Scientist: The target is an OmpA family protein from Spirosoma: MFTPISLYFPLNEANYINTGETKKFFKEASGYLRKHKNRKLLVTGYTDNAGPSDVNQRLSRERANSVKQKLRKSGIRTDQITVVAKGEKDPKYSNDTREGRKANRRVSVVVQ

The starting minibinder is: MNINDLSNEELIALFKKNGYGEKYKLTIEQIAKAKAVVEKVHKEAPMAFSDEIQFMQMLIADEQ

Modelled complex:
Amino acid sequence: MFTPISLYFPLNEANYINTGETKKFFKEASGYLRKHKNRKLLVTGYTDNAGPSDVNQRLSRERANSVKQKLRKSGIRTDQITVVAKGEKDPKYSNDTREGRKANRRVSVVVQ
Amino acid sequence: MNINDLSNEELIALFKKNGYGEKYKLTIEQIAKAKAVVEKVHKEAPMAFSDEIQFMQMLIADEQ
Repeated sequence: MFTPISLYFPLNEANYINTGETKKFFKEASGYLRKHKNRKLLVTGYTDNAGPSDVNQRLSRERANSVKQKLRKSGIRTDQITVVAKGEKDPKYSNDTREGRKANRRVSVVVQ
Repeated sequence: MNINDLSNEELIALFKKNGYGEKYKLTIEQIAKAKAVVEKVHKEAPMAFSDEIQFMQMLIADEQ
């Protein structure tokens, strides 16, 4: 039912850029999760492969937690949100190009 | 639908509908540049339309 959504962070911004699409996703997910107490959101943070792994792990967790807070403000219960920090692991795009590295710097939100 | 189904002018209109133009300056040049990046990334792994829009807006914000 829900297509996963990705959220991208501008280089010097602590938060992703909100859009009509992200607002719609959060609103609909909130209503769905309210009706389905056994369902959860998986919020996964990723980085590119630049820099030390422990820094990337921390950064990915910070980004995922930022998204978690937005989800809570949308009315989603904390016990229905799981945060995973992947750092640079499991890249979806090439880390060999600037464009691929930008695309790896994201947070993924999936209804499980 | 994907970003290639929309003209640069239609993309600007969509971004303004999202409230994007209030915080960030939008030009045809910025849209074309961001679109080219998305096309490159999409070839590596397909990106859903909503993700393409979010990514374009992030790219434009990074250039401000």

All structures and outcomes here are computed, and none is confirmed by experiment.

The first variant swaps binder Tyr24 to Val, Met47 to Val and Asp51 to Leu. The old residues touch target Ile17, Tyr93 and Ser6, respectively, with Asp51 making hydrogen bonds. Is the target predicted to be bound less tightly?

Colleague: Yes, far less tightly, and no reliable binding arrangement emerges. Leucine's side chain cannot make those hydrogen bonds, though the two smaller valines may also contribute.

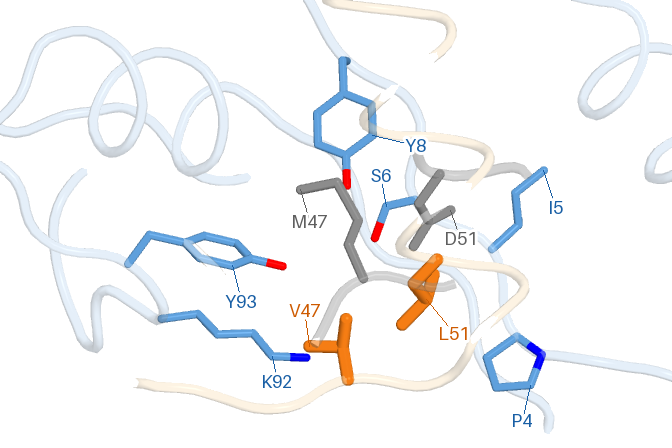
Asp51 to Leu and Met47 to Val near target Ser6 and Tyr93, with old side chains gray, new ones orange and target residues blue. Only one of the repeated predictions is pictured each time, with dashes for its possible hydrogen bonds; the description keeps to bonds found in a majority of the models.

Scientist: Binder Glu44 hydrogen-bonds to the target's Ser94 backbone, Phe55 rests against target Tyr8, Lys102 and Ala103, and Met58 covers target Tyr8, Phe9 and Pro10. True or false: Glu44 to Arg, Phe55 to Leu and Met58 to Lys would boost predicted affinity.

Colleague: False; it drops sharply, and the binder's placement becomes uncertain. Putting a charge on a nonpolar patch may be costly, but the swaps cannot be separated.

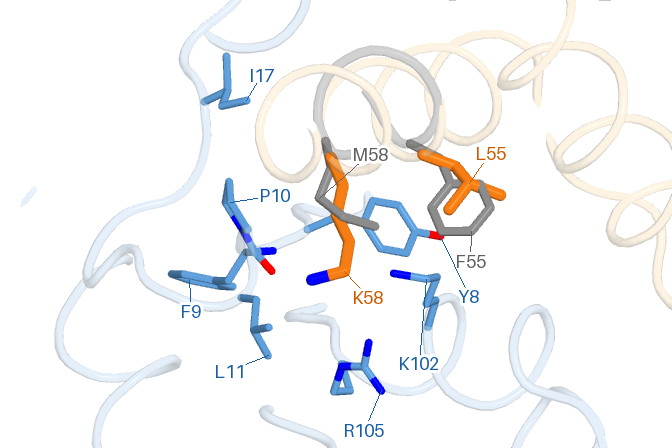
Met58 to Lys and Phe55 to Leu, overlaid on the earlier pose near target Tyr8, Pro10 and Lys102.

Scientist: Is predicted binding preserved, improved or reduced following Phe55 to Tyr, Met58 to Lys and Glu63 to Asp? The first two touch target Tyr8, and Glu63 forms a salt bridge with target Arg98.

Colleague: Greatly reduced, with no dependable complex predicted. Binder Lys58 is shared with the previous variant, making it a suspect, though an unproven one.

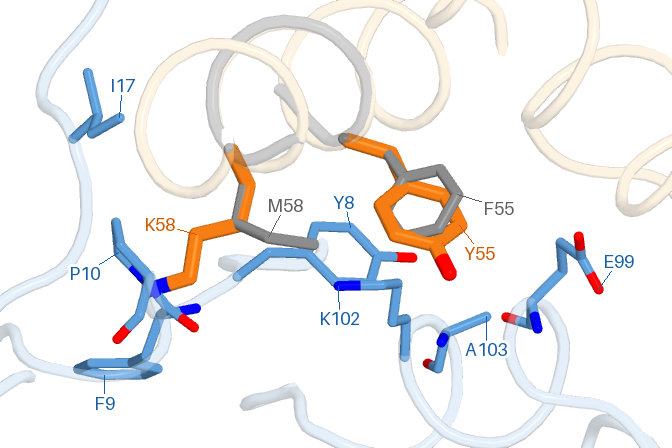
Met58 to Lys and Phe55 to Tyr, overlaid on the earlier pose near target Tyr8, Pro10 and Glu99.

Scientist: Binder Leu59 leans on target Lys102. Binder Asp62 pairs with that lysine, touches target Pro10 and hydrogen-bonds to the target's Leu11 backbone. Does Leu59 to Lys with Asp62 to Gln improve binding?

Colleague: No, predicted binding is much worse, and the binder finds no clear seat. Removing a negative charge and adding a positive one beside a target lysine plausibly turns attraction into repulsion.

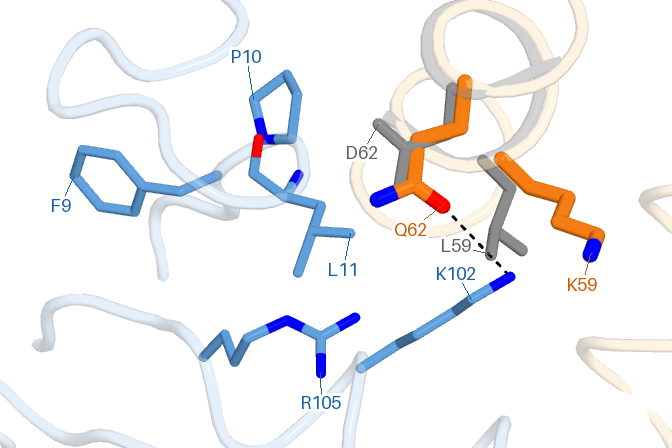
Asp62 to Gln and Leu59 to Lys near target Pro10, Leu11 and Lys102.

Scientist: Evaluate Ala45 to Pro with Phe55 to His against the running best, still the starting design. The loop alanine touches target Lys92 and Tyr93, while the phenylalanine meets target Tyr8, Lys102 and Ala103.

Colleague: It probably underperforms by a wide margin, and its contacts are unresolved. Proline may distort the loop, or histidine may be too polar a replacement for the phenyl ring.

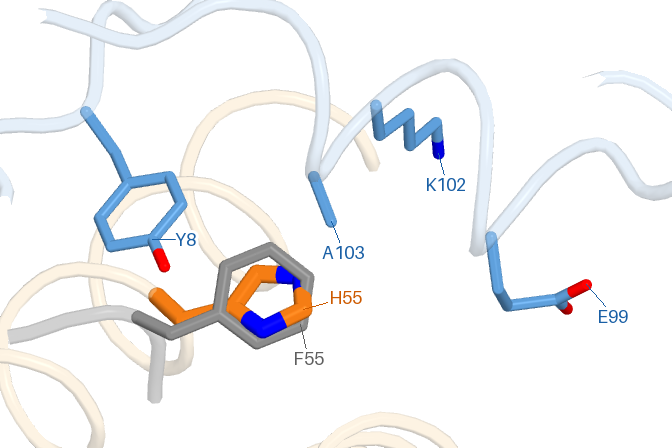
Phe55 to His among target Tyr8, Glu99, Lys102 and Ala103.

Scientist: Is the binder improved by Tyr20 to Phe, Gln54 to Leu and Phe55 to Tyr? Tyr20 touches target Ile17, Gln54 hydrogen-bonds to the backbones of target Tyr8 and Ile17, and Phe55 lies against target Tyr8, Lys102 and Ala103.

Colleague: It appears so, greatly, and all three swaps enter the running best. Phe20 meets target Thr19, and Leu54 nestles among target Ile5, Tyr8, Ile17 and Glu21. Tyr55 keeps the ring's contacts and adds a hydrogen bond to the target's Glu99 backbone. Binder Asn18 also gains a backbone hydrogen bond with target Gly20, though some packing elsewhere is lost. The new packing and bonds probably outweigh glutamine's lost bonds, but no single swap can take the credit.

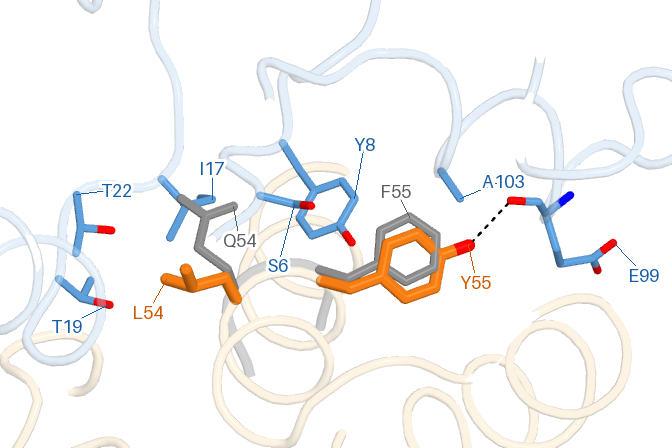
Gln54 to Leu and Phe55 to Tyr near target Tyr8, Ile17 and Glu99.

Scientist: Binder Val41, in the second helix, touches target Tyr93 and Glu99, and Tyr55 has that backbone bond. Will the target be bound less tightly after Val41 to Ala and Tyr55 to Leu?

Colleague: Yes, less tightly in the prediction. Ala41 makes no lasting contact. Leu55 touches target Tyr8, Tyr93 and Ala103 but lacks the hydrogen bond. New salt bridges elsewhere apparently do not compensate.

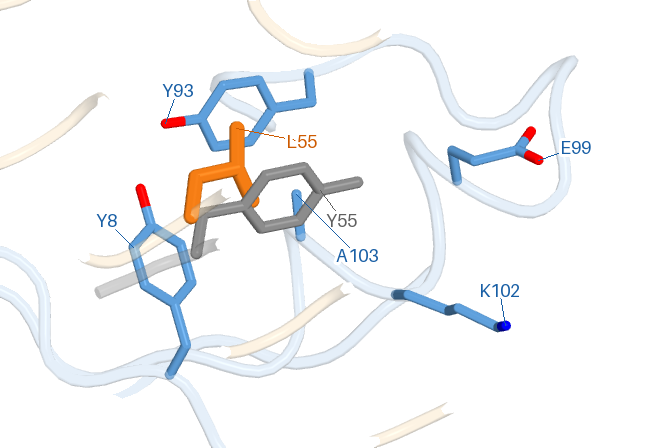
Tyr55 to Leu near target Tyr8, Tyr93 and Ala103.

Scientist: Binder Lys40 and Asp62 form salt bridges with target Glu99 and Lys102, respectively. True or false: Lys40 to Glu with Asp62 to Glu would boost affinity.

Colleague: False; computed affinity goes down. Glu40 loses the bridge, perhaps through repulsion between like charges. Glu62 keeps its bridge, but both it and binder Met58 lose touch with target Pro10, so length may matter too.

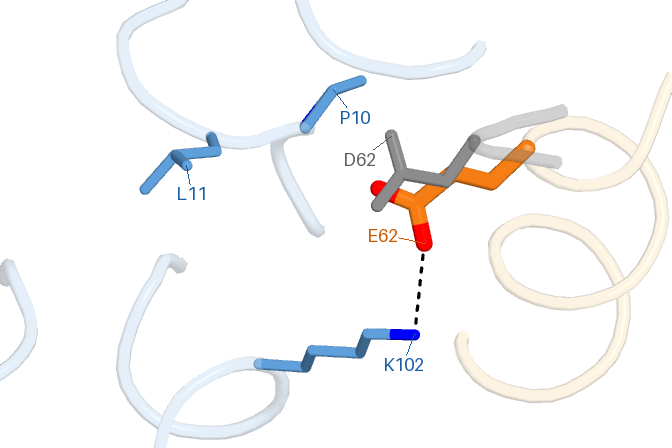
Asp62 to Glu beside target Pro10, Leu11 and Lys102.

Scientist: Is binding preserved, improved or reduced following Val41 to Tyr, Glu44 to Leu and Ala45 to Val? Val41 and Ala45 both touch target Tyr93, while Glu44 now only grazes target Ser94.

Colleague: Heavily reduced in the prediction, with no convincing fit. Larger side chains at binder positions 41 and 45 may crowd that tyrosine.

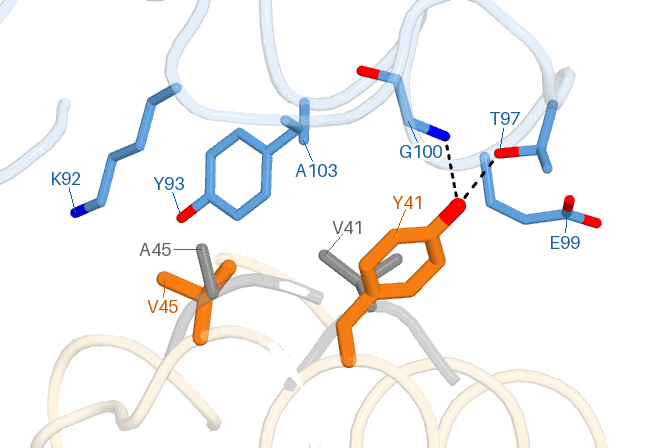
Val41 to Tyr and Ala45 to Val near target Lys92, Tyr93 and Glu99.

Scientist: Do Glu44 to Asp, Ala45 to Ile and Asp62 to Ile improve binding? The first two face the target loop from Lys92 to Ser94, and Asp62 meets target Pro10 and Lys102.

Colleague: No, expected binding is far worse, and the arrangement is unclear. Isoleucine cannot form a salt bridge at position 62 and may be too bulky at 45.

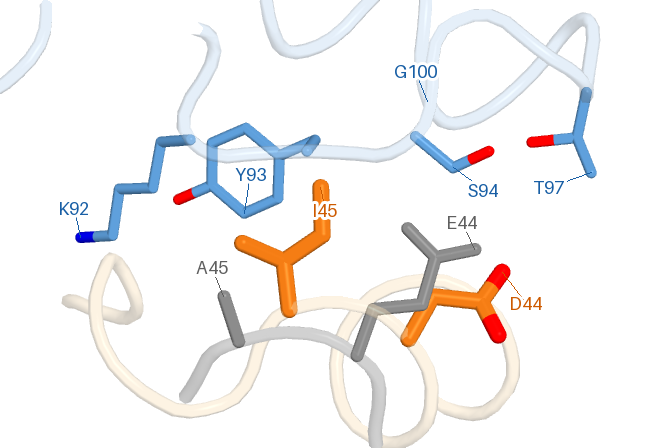
Ala45 to Ile and Glu44 to Asp, overlaid on the earlier pose near target Lys92, Tyr93 and Ser94.

Scientist: Evaluate Tyr55 to Val with Asp62 to Lys against the running best. Both old residues reach target Lys102 from the binder's third helix.

Colleague: It probably falls far short, and no trustworthy placement emerges. Valine gives up the ring and its hydroxyl, while the new lysine likely repels the target's.

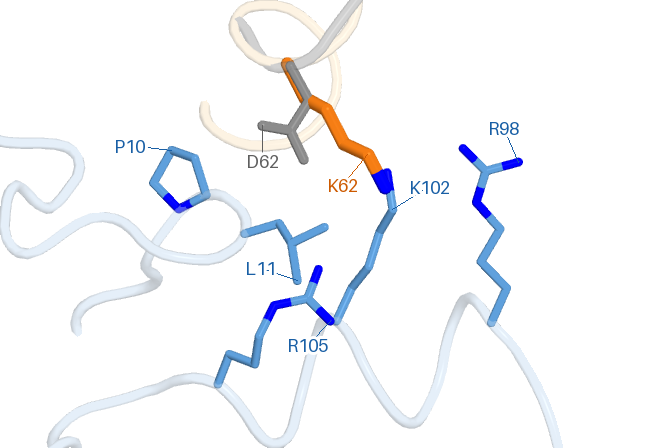
Asp62 to Lys, overlaid on the earlier pose near target Arg98, Lys102 and Arg105.

Scientist: Is the binder improved by Val41 to Thr, Ile53 to Val and Leu54 to Val? Val41 touches target Tyr93 and Glu99, Ile53 touches target Glu21, and Leu54 spans target Ile5, Tyr8, Ile17 and Glu21.

Colleague: It appears not; modelled binding worsens greatly. Val53 keeps its contact, but Thr41 retains only target Tyr93, and Val54 only target Tyr8. The backbone bond from binder Asn18 also disappears. Valine may be too short at position 54, though that swap is not isolated.

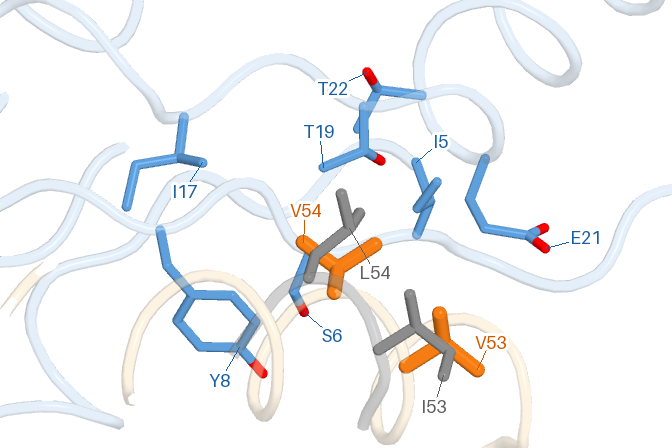
Leu54 to Val and Ile53 to Val near target Ile5, Tyr8, Ile17 and Glu21.

Scientist: Binder Asp51 hydrogen-bonds to both the side chain and backbone of target Ser6, and Leu54 touches neighboring target Ile5 and Tyr8. Will the target be bound less tightly after Asp51 to Met and Leu54 to Phe?

Colleague: Yes, far less tightly by prediction, with no settled complex. Methionine cannot reproduce those bonds, and phenylalanine may overfill leucine's space.

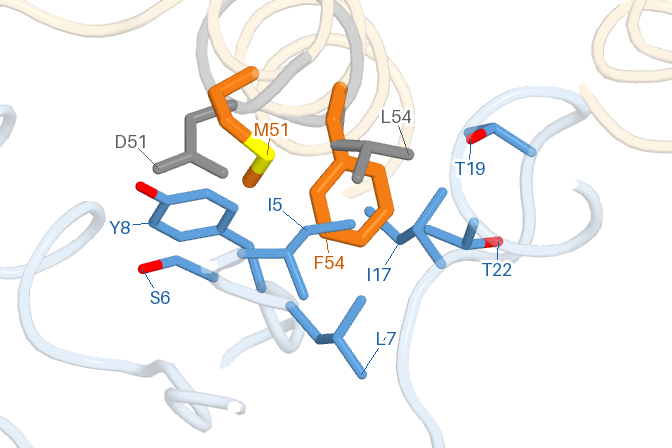
Leu54 to Phe and Asp51 to Met near target Ser6, Tyr8 and Ile17.

Scientist: Starting from those same contacts, true or false: Asp51 to Pro with Leu54 to Phe would boost affinity.

Colleague: False; predicted affinity falls steeply, and placement is again uncertain. Proline also forfeits the bonds to target Ser6, but both variants carry Phe54, so either position could be responsible.

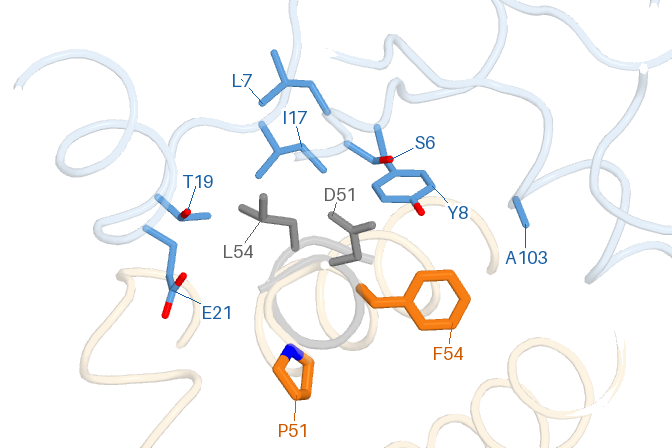
Leu54 to Phe and Asp51 to Pro near target Ser6, Tyr8 and Glu21.

Scientist: Is binding preserved, improved or reduced following Val41 to Pro and Ala48 to Ser? The valine rests on target Tyr93 and Glu99, and the loop alanine just brushes target Thr3.

Colleague: Reduced, as modelled. Pro41 has no consistent contact, Ser48 only skims target Thr3 and Pro4, and binder Ala45 loses target Tyr93. Proline may disturb the second helix as well as removing valine's packing.

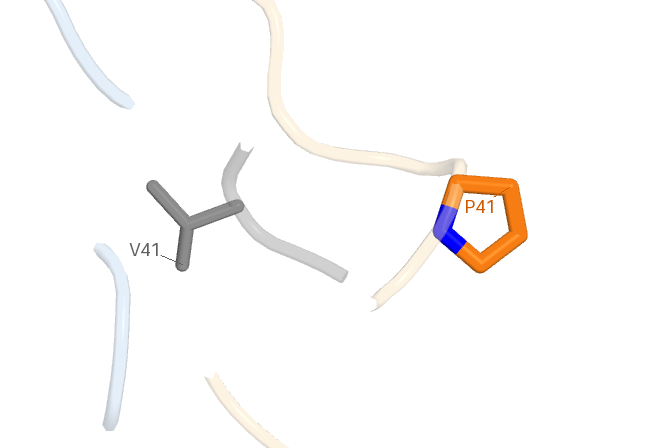
Val41 to Pro, with the old binder overlaid on the new pose.

Scientist: Does Glu44 to Ile with Ala45 to Tyr improve binding? The glutamate hardly reaches target Ser94, and the alanine sits against target Lys92 and Tyr93.

Colleague: No, predicted binding is much worse. Ile44 makes no stable contact, Tyr45 keeps only target Tyr93, and binder Val41 loses target Glu99. This fits a need for alanine's small size at 45, although that position never changes alone.

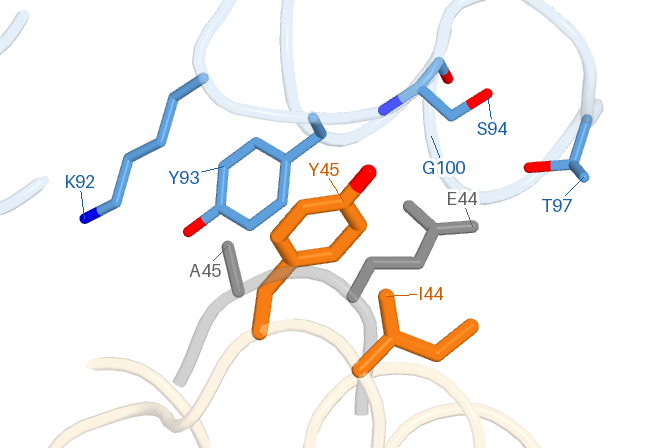
Ala45 to Tyr and Glu44 to Ile near target Lys92, Tyr93 and Ser94.

Scientist: Evaluate Glu52 to Gln with Met56 to Ala against the running best. Both lie in the binder's third helix, without persistent target contact.

Colleague: It probably outperforms the running best, and both swaps are kept. Neither new residue steadily touches the target, so the contacts do not explain the gain.

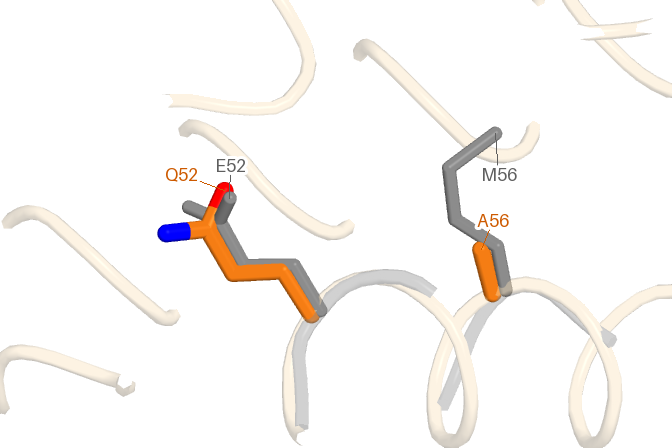
Glu52 to Gln and Met56 to Ala, with no target residue close enough to show.

Scientist: Which design is best overall?

Colleague: That last one, predicted to bind far better than the start. It carries Tyr20 to Phe, Glu52 to Gln, Gln54 to Leu, Phe55 to Tyr and Met56 to Ala: MNINDLSNEELIALFKKNGFGEKYKLTIEQIAKAKAVVEKVHKEAPMAFSDQILYAQMLIADEQ

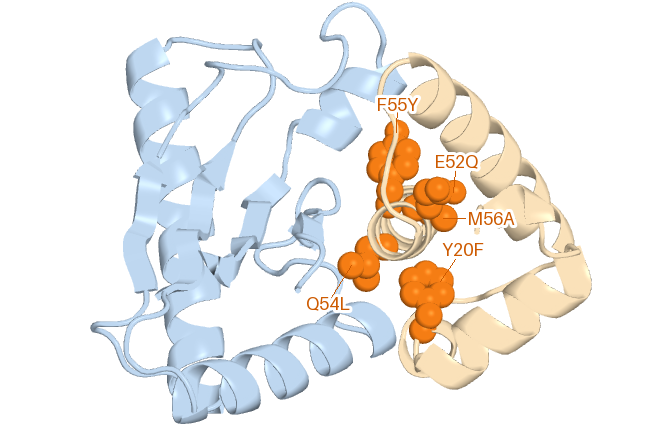
The final complex, with the target pale blue, the binder pale orange and side chains changed from the start as orange spheres.

Scientist: What does this target want from a binder?

Colleague: The swaps come in groups, so each preference is an inference. The predictions favor a third helix that surrounds target Tyr8 with a medium-sized nonpolar Leu54, an aromatic Tyr55 that also bonds to the target's Glu99 backbone, and an uncharged Met58. Short acidic side chains flank that core, with binder Asp51 on target Ser6 and binder Asp62 on target Lys102. Against target Tyr93, they favor the binder's compact Val41 and Ala45.

They disfavor added bulk or proline at binder positions 41 and 45, shrinking or enlarging Leu54, losing the ring at 55, replacing either aspartate, and placing positive charge near target Lys102.